# Minibinder design against a CRP/FNR family regulator

The target was an anaerobic regulatory protein from Eubacteriales, a transcriptional regulator of the CRP/FNR family.

Target sequence: MNQIPEHCHHCHVDCLKDVVFLTDLEAPQKAEIMDHAVRQTYRKDEVIFREGDPVTAIYGIHSGKVKLCRYDEEGTEHIIRIFTAGETIWEGLLLEESSYPYSCVCVMEADVCRIRGEDVKKTLTDPAAALQVIHFLSKELLDANNRISLLNVTAPKARLSKFLLQRAEHIRSDVITLRLSDIASSINLRPETVSRKLKELEQEGLVEKIGQSSLRILDPEKLGE

Starting binder sequence: DDDDDDDDWFNDMLQQAYRMLRAMAASGDGDDEIRALIRMAERLMADDDDDELFLEFYRMLRR

Predicted complex (target, then binder):
């Protein structure tokens, strides 16, 4: 998220690096897609799309954080994923008549690029572009499989530990900034349980609280045990 | 209705990859690797519990 000085526009080529499959497209294809892209700033708690809405676009996150979430019959929030800068939200675009299975809500102010689904689909007639999307989907599959594995861990402390490791690897940082409630919603535990297990991990020297909603992983190998 | 929400994410991504692979096989000279990937995706869509099959599928997609 390096800011380019006054000689750059928001939809500049550097902004395209935030949508993985766009970085590998030929320049004319990139330019056409970005001519139709709509960049919008959303406020905290603003909804980008709702569960049940027809899938018509993909979204690239330029800055901020957004979450994909669902609510169960009791109204309890379950967070499927949290996206940050450089990530792309791709849901069901290639499925027939698909609708969003989750709502997308801003955790904080977020700057988001909306790319029309029809523009993405046009690029897929090119075999080289199709391979880039396959590569992107393979990473999505791995992440989804990792989440299934995470939620199968029954011991709360072990599940929390695995979540922290997966998050750190995903954002390529040993510093995780998430509210306690969002951590809890992400791993289907009560906030009180998460709080207690975080204290245990701190006492063991595995993590360090460095701010109100920030922690640092001190020993990733031992945390993974 | 939220049973296995995370299976839904995996299955949605898998089905999209499958559709892409089928389109690649139909539009070009489908090679043996693309056809093998299609079979693996079909097996995974029928039974998504097979972690070894998934990892093999993932590795082949990365090539």
């Amino acid at each position: 998220m390096n800011q380019i000085p006054e000689h750059c526009h928001h939809c500049h080529v550097d902004c395209l690096k935030d949508v993985v499959f766009l970085t590998d497209l030929e320049a004319p294809q990139k330019a056409e897609i970005m001519d139709h892209a709509v960049r919008q700033t959303y406020r905290k708690d603003e909804v980008i799309f709702r569960e049940g809405d027809p899938v018509t676009a993909i979204y690239g996150i330029h800055s901020g954080k957004v979450k994909l979430c669902r609510y169960d019959e009791e109204g309890t929030e379950h967070i499927i994923r949290i996206f940050t800068a450089g990530e792309t939200i791709w849901e069901g675009l290639l499925l027939e008549e698909s609708s969003y299975p989750y709502s997308c809500v801003c955790v904080m102010e977020a700057d988001v690029c909306r790319i029309r689904g029809e523009d993405v689909k046009k690029t897929l007639t090119d075999p080289a572009a199709a391979l880039q999307v396959i590569h992107f989907l393979s990473k999505e599959l791995l992440d989804a499989n990792n989440r299934i594995s995470l939620l199968n861990v029954t011991a709360p402390k072990a599940r929390l530990s695995k979540f922290l490791l997966q998050r750190a690897e995903h954002i390529r940082s040993d510093v995780i900034t998430l509210r306690l409630s969002d951590i809890a919603s992400s791993i289907n535990l009560r906030p009180e349980t998460v709080s207690r297990k975080l204290k245990e991990l701190e006492q063991e020297g595995l993590v360090e609280k460095i701010g109100q909603s920030s922690l640092r992983i001190l020993d990733p190998e031992k945390l993974g045990e | 209705d939220d049973d296995d929400d995370d299976d839904d994410w995996f299955n949605d991504m898998l089905q999209q990859a499958y559709r892409m692979l089928r389109a690649m096989a139909a539009s070009g000279d489908g090679d043996d690797e693309i056809r093998a990937l299609i079979r693996m995706a079909e097996r995974l869509m029928a039974d998504d519990d097979d972690d070894e099959l998934f990892l093999e599928f993932y590795r082949m997609l990365r090539r």

Every structure and outcome described here came from computer prediction, and no binding was measured.

## The start of helix 1 and the face of helix 3

Bearing the replacements D7W, F10H and L61E, the binder was predicted to bind far less strongly than the starting design, the first incumbent. Its Asp7 had only grazed the target's Ile148, but Phe10 had rested against the target's Leu141, Ala144, Asn145 and Ile148, and Leu61 against Ser138. The variant could not be placed reliably on the target, so its contacts offered no explanation.

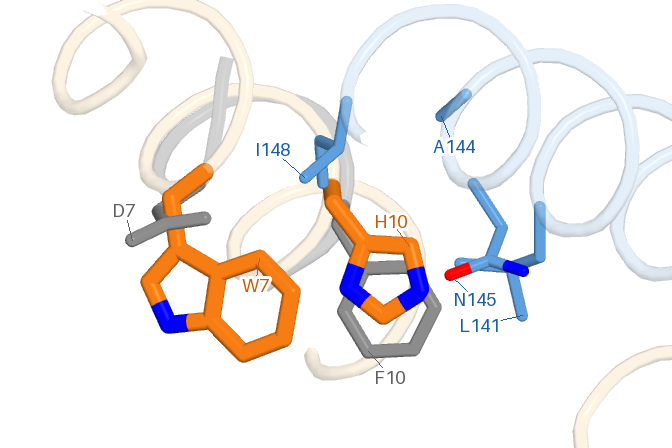
F10H and D7W near the target's Leu141, Ala144, Asn145 and Ile148, with old side chains in gray, new ones in orange and target residues in blue. Here and below, any dashes link polar atoms that lie close in one sampled model; some don't hold up in repeat predictions, and the text doesn't count them.

In the next step, the computed effect of D5R, D6L and Y58E on binding was unfavorable. The binder's Asp5 and Asp6 had formed salt bridges with the target's Arg70 and Arg147, while Tyr58 had lain against its Ser138 and Leu142. No dependable pose emerged, but neither arginine nor leucine can supply the negative charge those bridges need.

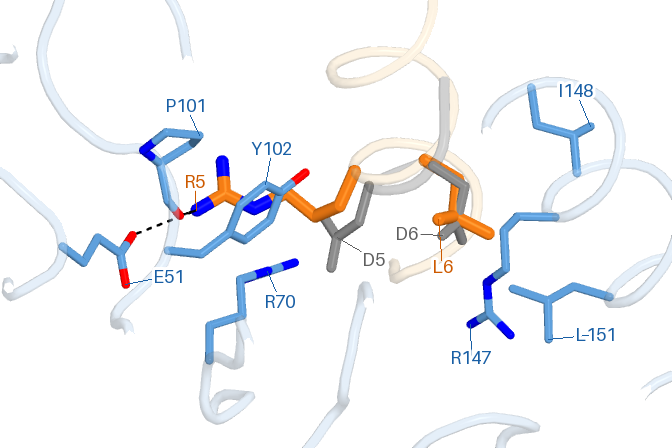
D5R and D6L with the target's Arg70, Tyr102, Arg147 and Leu151.

With D5E, D8L and Y58F, predicted binding went down. Glutamate kept the charge that had paired binder position 5 with the target's Arg70, and phenylalanine kept the ring at 58, while the replaced Asp8 had merely brushed the target's Tyr102. Even these mild changes left the pose uncertain and the cause unclear.

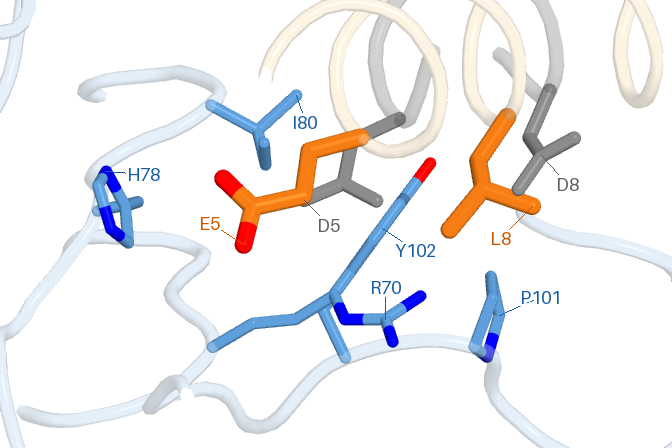
D5E and D8L with the target's Arg70, His78, Ile80 and Tyr102.

L14Y, Q15K and L61N seemed to diminish modelled affinity sharply. The binder's Leu14 had sat at the edge of the target's Leu141, Gln15 against its Leu95, and Leu61 against its Ser138. Added bulk, charge or polarity might each have disturbed this packing, but the variant had no trustworthy placement in which to check.

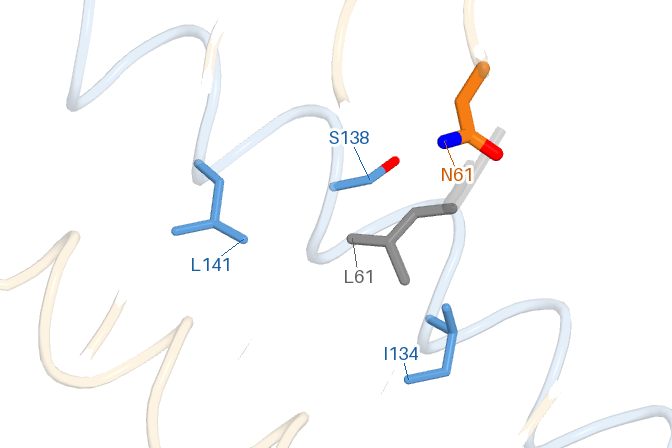
L61N, laid onto the earlier design's pose, with the target's Ile134, Ser138 and Leu141.

When D2Y, F54Y and R62K were introduced, predicted binding weakened greatly. The binder's Asp2 had been another salt-bridge partner for the target's Arg70, Phe54 had covered its Leu141, Leu142 and Asn145, and Arg62 had skimmed Ser138. The pose became unreliable, perhaps through the lost charge or a hydroxyl added to a largely nonpolar contact.

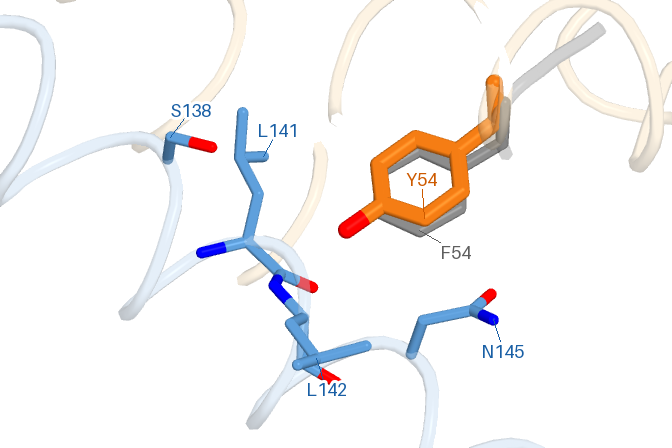
F54Y with the target's Ser138, Leu141, Leu142 and Asn145.

Where D5Q, L61A and R62F were made, computed affinity slipped. The binder's Gln5 still lay against the target's Arg70 and gained a backbone hydrogen bond to Tyr102, but the salt bridge was gone. Ala61 traded packing on the target's Ser138 for a backbone hydrogen bond to His135, and Phe62 made only glancing contact. Elsewhere, the binder's Asp2 reached the target's His78 and Leu14 settled on Leu141, but the gains apparently did not cover the losses.

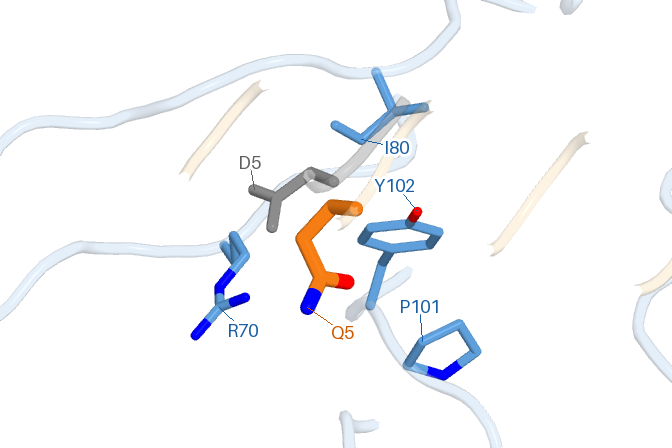
D5Q with the target's Arg70, Ile80, Pro101 and Tyr102.

## The middle of helix 1 and neighboring helix 3

Bearing R19K, F54T and Y58W, the binder was expected to hold the target far less tightly. Lysine kept the charge with which Arg19 had paired with the target's Glu96, whereas both binder rings beside the target's Leu142 were altered, one removed and one enlarged. A poorer fit there was plausible, though no convincing pose was found.

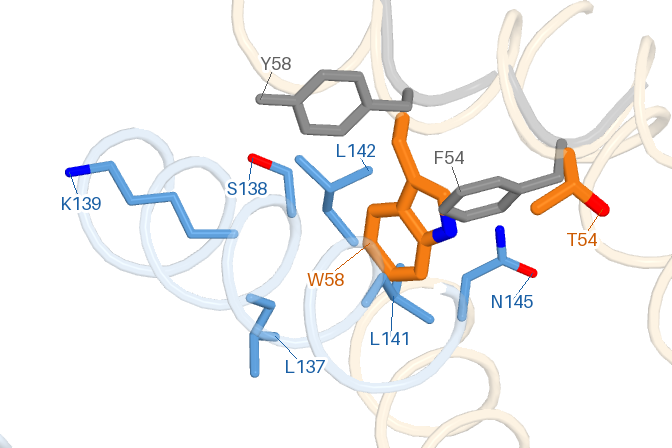
Y58W and F54T, laid onto the earlier design's pose, with the target's Ser138, Leu141, Leu142 and Asn145.

The predicted effect of L14I, A17F and R19Q was strongly unfavorable. The binder's Leu14 and Ala17 had both lightly touched the target's Leu141, with Ala17 also near Ile134 and Leu137. A phenyl ring may have been too large for that space, and glutamine could not keep the salt bridge to the target's Glu96. With the placement uncertain, neither idea could be confirmed.

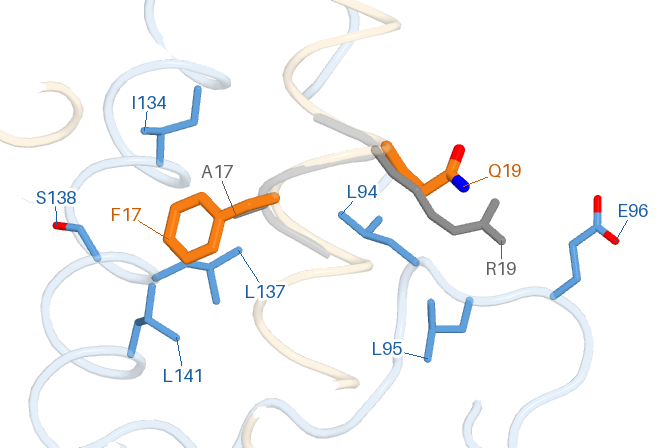
A17F and R19Q with the target's Glu96, Ile134, Leu137 and Leu141.

With F54M, Y58T and L61R, modelled binding dropped steeply. These binder positions lay along one face of helix 3 and had together covered the target's Ser138, Leu141, Leu142 and Asn145. Removing both rings and adding a charge probably spoiled that surface, although the variant gave no reliable structure.

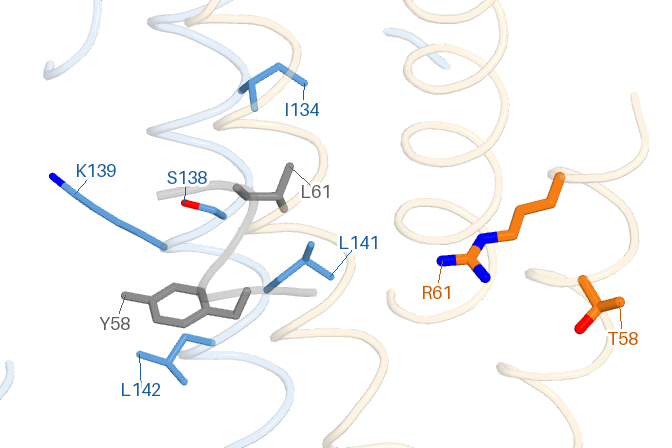
L61R and Y58T, laid onto the earlier design's pose, with the target's Ile134, Ser138, Leu141 and Leu142.

Q16N, L21Y and Y58L seemed to cut predicted affinity severely. The binder's Gln16 had hydrogen-bonded to the target's Trp90 and to the backbone of Leu93 and Leu94, and asparagine, one carbon shorter, may have fallen short of them. Contacts from the binder's Leu21 to the target's Ile134, and from Tyr58 to Leu142, were also at stake. The pose was too doubtful to separate these effects.

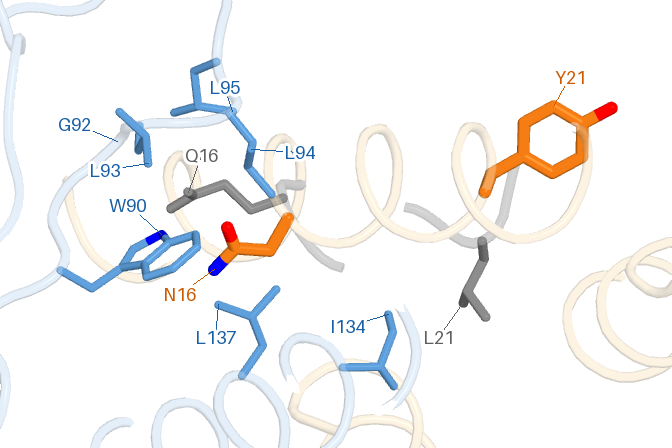
Q16N and L21Y, laid onto the earlier design's pose, with the target's Trp90, Leu93, Leu94 and Ile134.

## Around the target's Trp90 loop

When Q15M and R19V were introduced, predicted binding improved. The binder's Met15 lay against the target's Leu95 as glutamine had, but offered a nonpolar partner likely better suited to leucine. Val19 gave up the salt bridge to the target's Glu96 and only brushed Leu94, so that bridge appeared dispensable here. The binder's Gln16 also gained contact with the target's Leu137, while Met13 lost contact with Trp90. Both replacements were carried into a new incumbent.

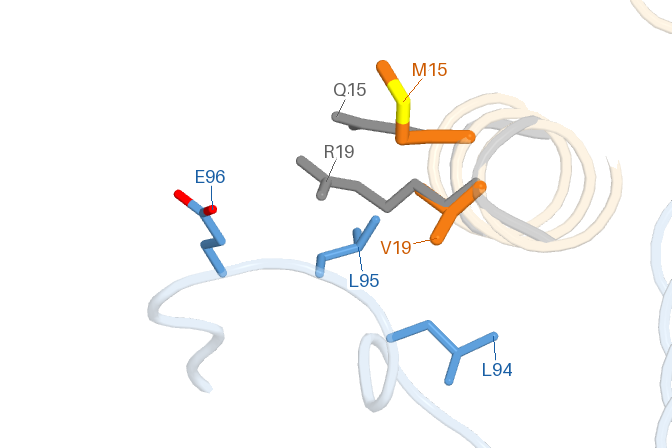
R19V and Q15M with the target's Leu94, Leu95 and Glu96.

Where D6E, D12Q and F54Y were made in that incumbent, computed affinity fell a long way. The contacts did not explain it. The binder's Asp6 had made only light contact in this incumbent, whereas Glu6 formed a salt bridge with the target's Arg147. Gln12 removed a negative charge beside the target's Glu91, and Tyr54 hydrogen-bonded to the backbone of Leu141 and Leu142, though it stopped packing against the latter. F54Y had now appeared in two large predicted losses, but never alone.

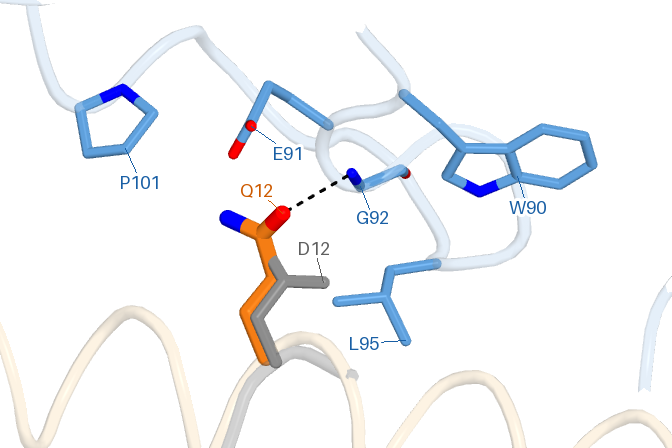
D12Q with the target's Trp90, Glu91, Gly92 and Leu95.

Bearing D12N, A17I and M24Y, the binder was predicted to bind more strongly. Its Ile17 pressed against the target's Leu137 and Leu141, which alanine had scarcely reached, and Leu14 also closed onto Leu141. Asn12 removed the like charge near the target's Glu91 but lost a hydrogen bond to the Gly92 backbone, and Tyr24 found no stable partner. The binder's Gln16 and Leu21 lost contact with the target's Leu137 and Ile134, respectively. Isoleucine may have filled a gap too tight for phenylalanine, though no variant isolated it. All three replacements joined the incumbent.

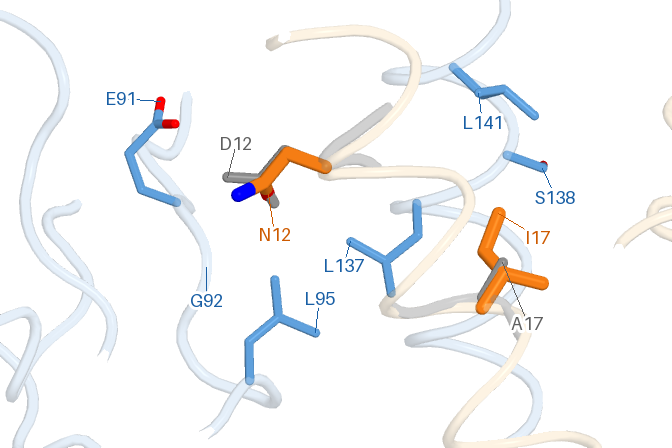
A17I and D12N with the target's Glu91, Gly92, Leu137 and Leu141.

The modelled effect of Q16V and R63H on binding was heavily unfavorable. The binder's Val16 touched the target's Trp90, Gly92, Leu95 and Leu137, but could not reproduce glutamine's hydrogen bonds to that loop, the likeliest cost. His63 lost only a faint contact with the target's His135. New contacts from the binder's Asp6 to the target's Leu151, and from Asp8 to Arg70, evidently did not compensate.

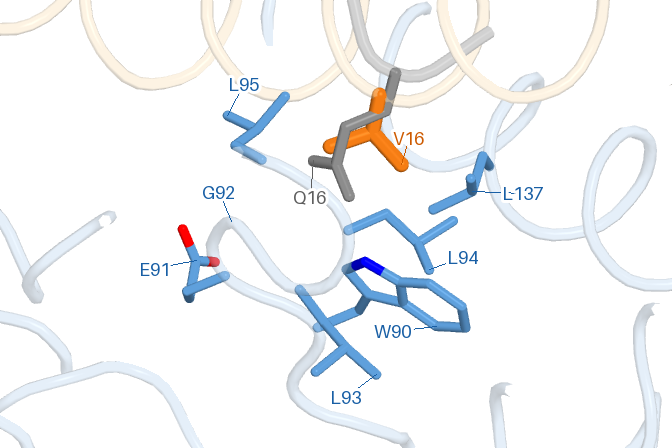
Q16V with the target's Trp90, Gly92, Leu93, Leu94, Leu95 and Leu137.

With D5N and Q16M, predicted binding declined. The binder's Met16 kept glutamine's packing and added the target's Leu137, yet it too lacked the hydrogen bonds. Asn5 exchanged its salt bridge with the target's Arg70 for a hydrogen bond, while the binder's Asp8 formed a bridge instead. The results for asparagine, valine and methionine together suggested that position 16 needed both reach and an amide.

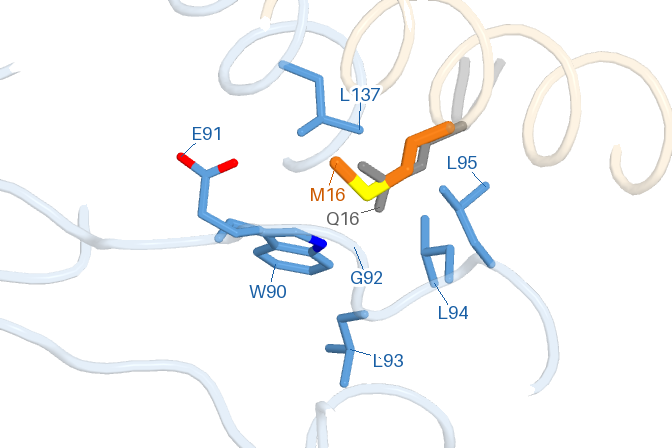
Q16M with the target's Trp90, Gly92, Leu94, Leu95 and Leu137.

## Between the target's strands and helical face

W9Y, F10K and M13I seemed to enhance predicted affinity. The binder's Trp9 had lain against the target's Arg81, Asp143, Ala144 and Arg147. The smaller Tyr9 kept Ala144 but otherwise met Leu68, Ile80, Glu91 and Tyr102. Lys10 lost the target's Leu141, kept Ala144, Asn145 and Ile148, and added a hydrogen bond to Asn145, suggesting that a long chain with a polar tip could stand in for a ring. Ile13 added the target's Leu137 to methionine's contacts with Glu140 and Leu141. The binder's Asp5 also gained a backbone hydrogen bond to the target's Tyr102, and Leu61 reached Ile134. The three replacements were kept together.

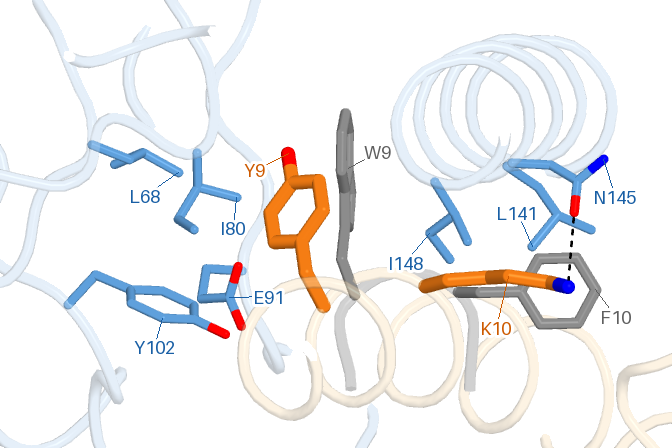
W9Y and F10K with the target's Leu68, Ile80, Glu91, Tyr102, Asn145 and Ile148.

## The whole interface

The best design carried W9Y, F10K, D12N, M13I, Q15M, A17I, R19V and M24Y. It had a confidently modelled interface and was predicted to bind far better than the starting design.

Final binder sequence: DDDDDDDDYKNNILMQIYVMLRAYAASGDGDDEIRALIRMAERLMADDDDDELFLEFYRMLRR

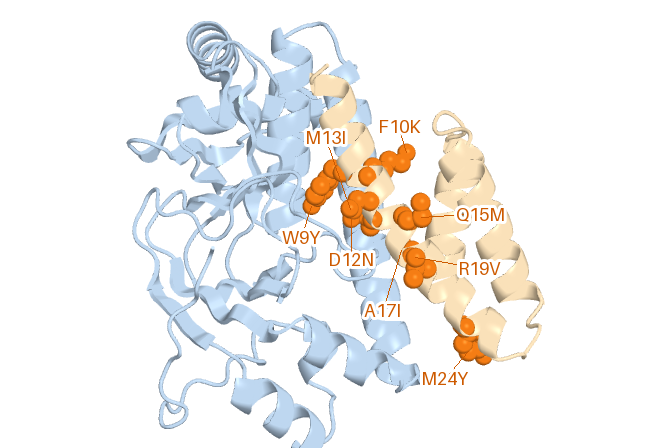
The final complex, with the target in pale blue, the binder in pale orange and side chains that differ from the start as orange spheres.

Since replacements always came in groups, the preferences at single positions remained inferences. The predictions favored nonpolar binder side chains along the target's helical face: isoleucine at 13 and 17 against Leu137 and Leu141, Leu14 beside them, and the unvaried Met20 among Leu124, Ala130, Val133 and Ile134. On helix 3 they favored keeping Phe54, Tyr58 and Leu61 over the target's surface from Ile134 to Asn145.

At the target's loop, they favored a binder with Gln16 for hydrogen bonds, Met15 against Leu95 and neutral Asn12 near Glu91, with no need for a salt bridge from position 19. Earlier in helix 1, they favored aspartates at 5 and 6 facing the target's Arg70 and Arg147, tyrosine at 9 against Leu68 and Ile80, and lysine at 10 reaching Asn145. The changes to avoid, on these predictions, were shortening Gln16 or making it nonpolar, removing the charge at 5, putting a bulky ring at 17, and altering the three helix 3 residues, even conservatively.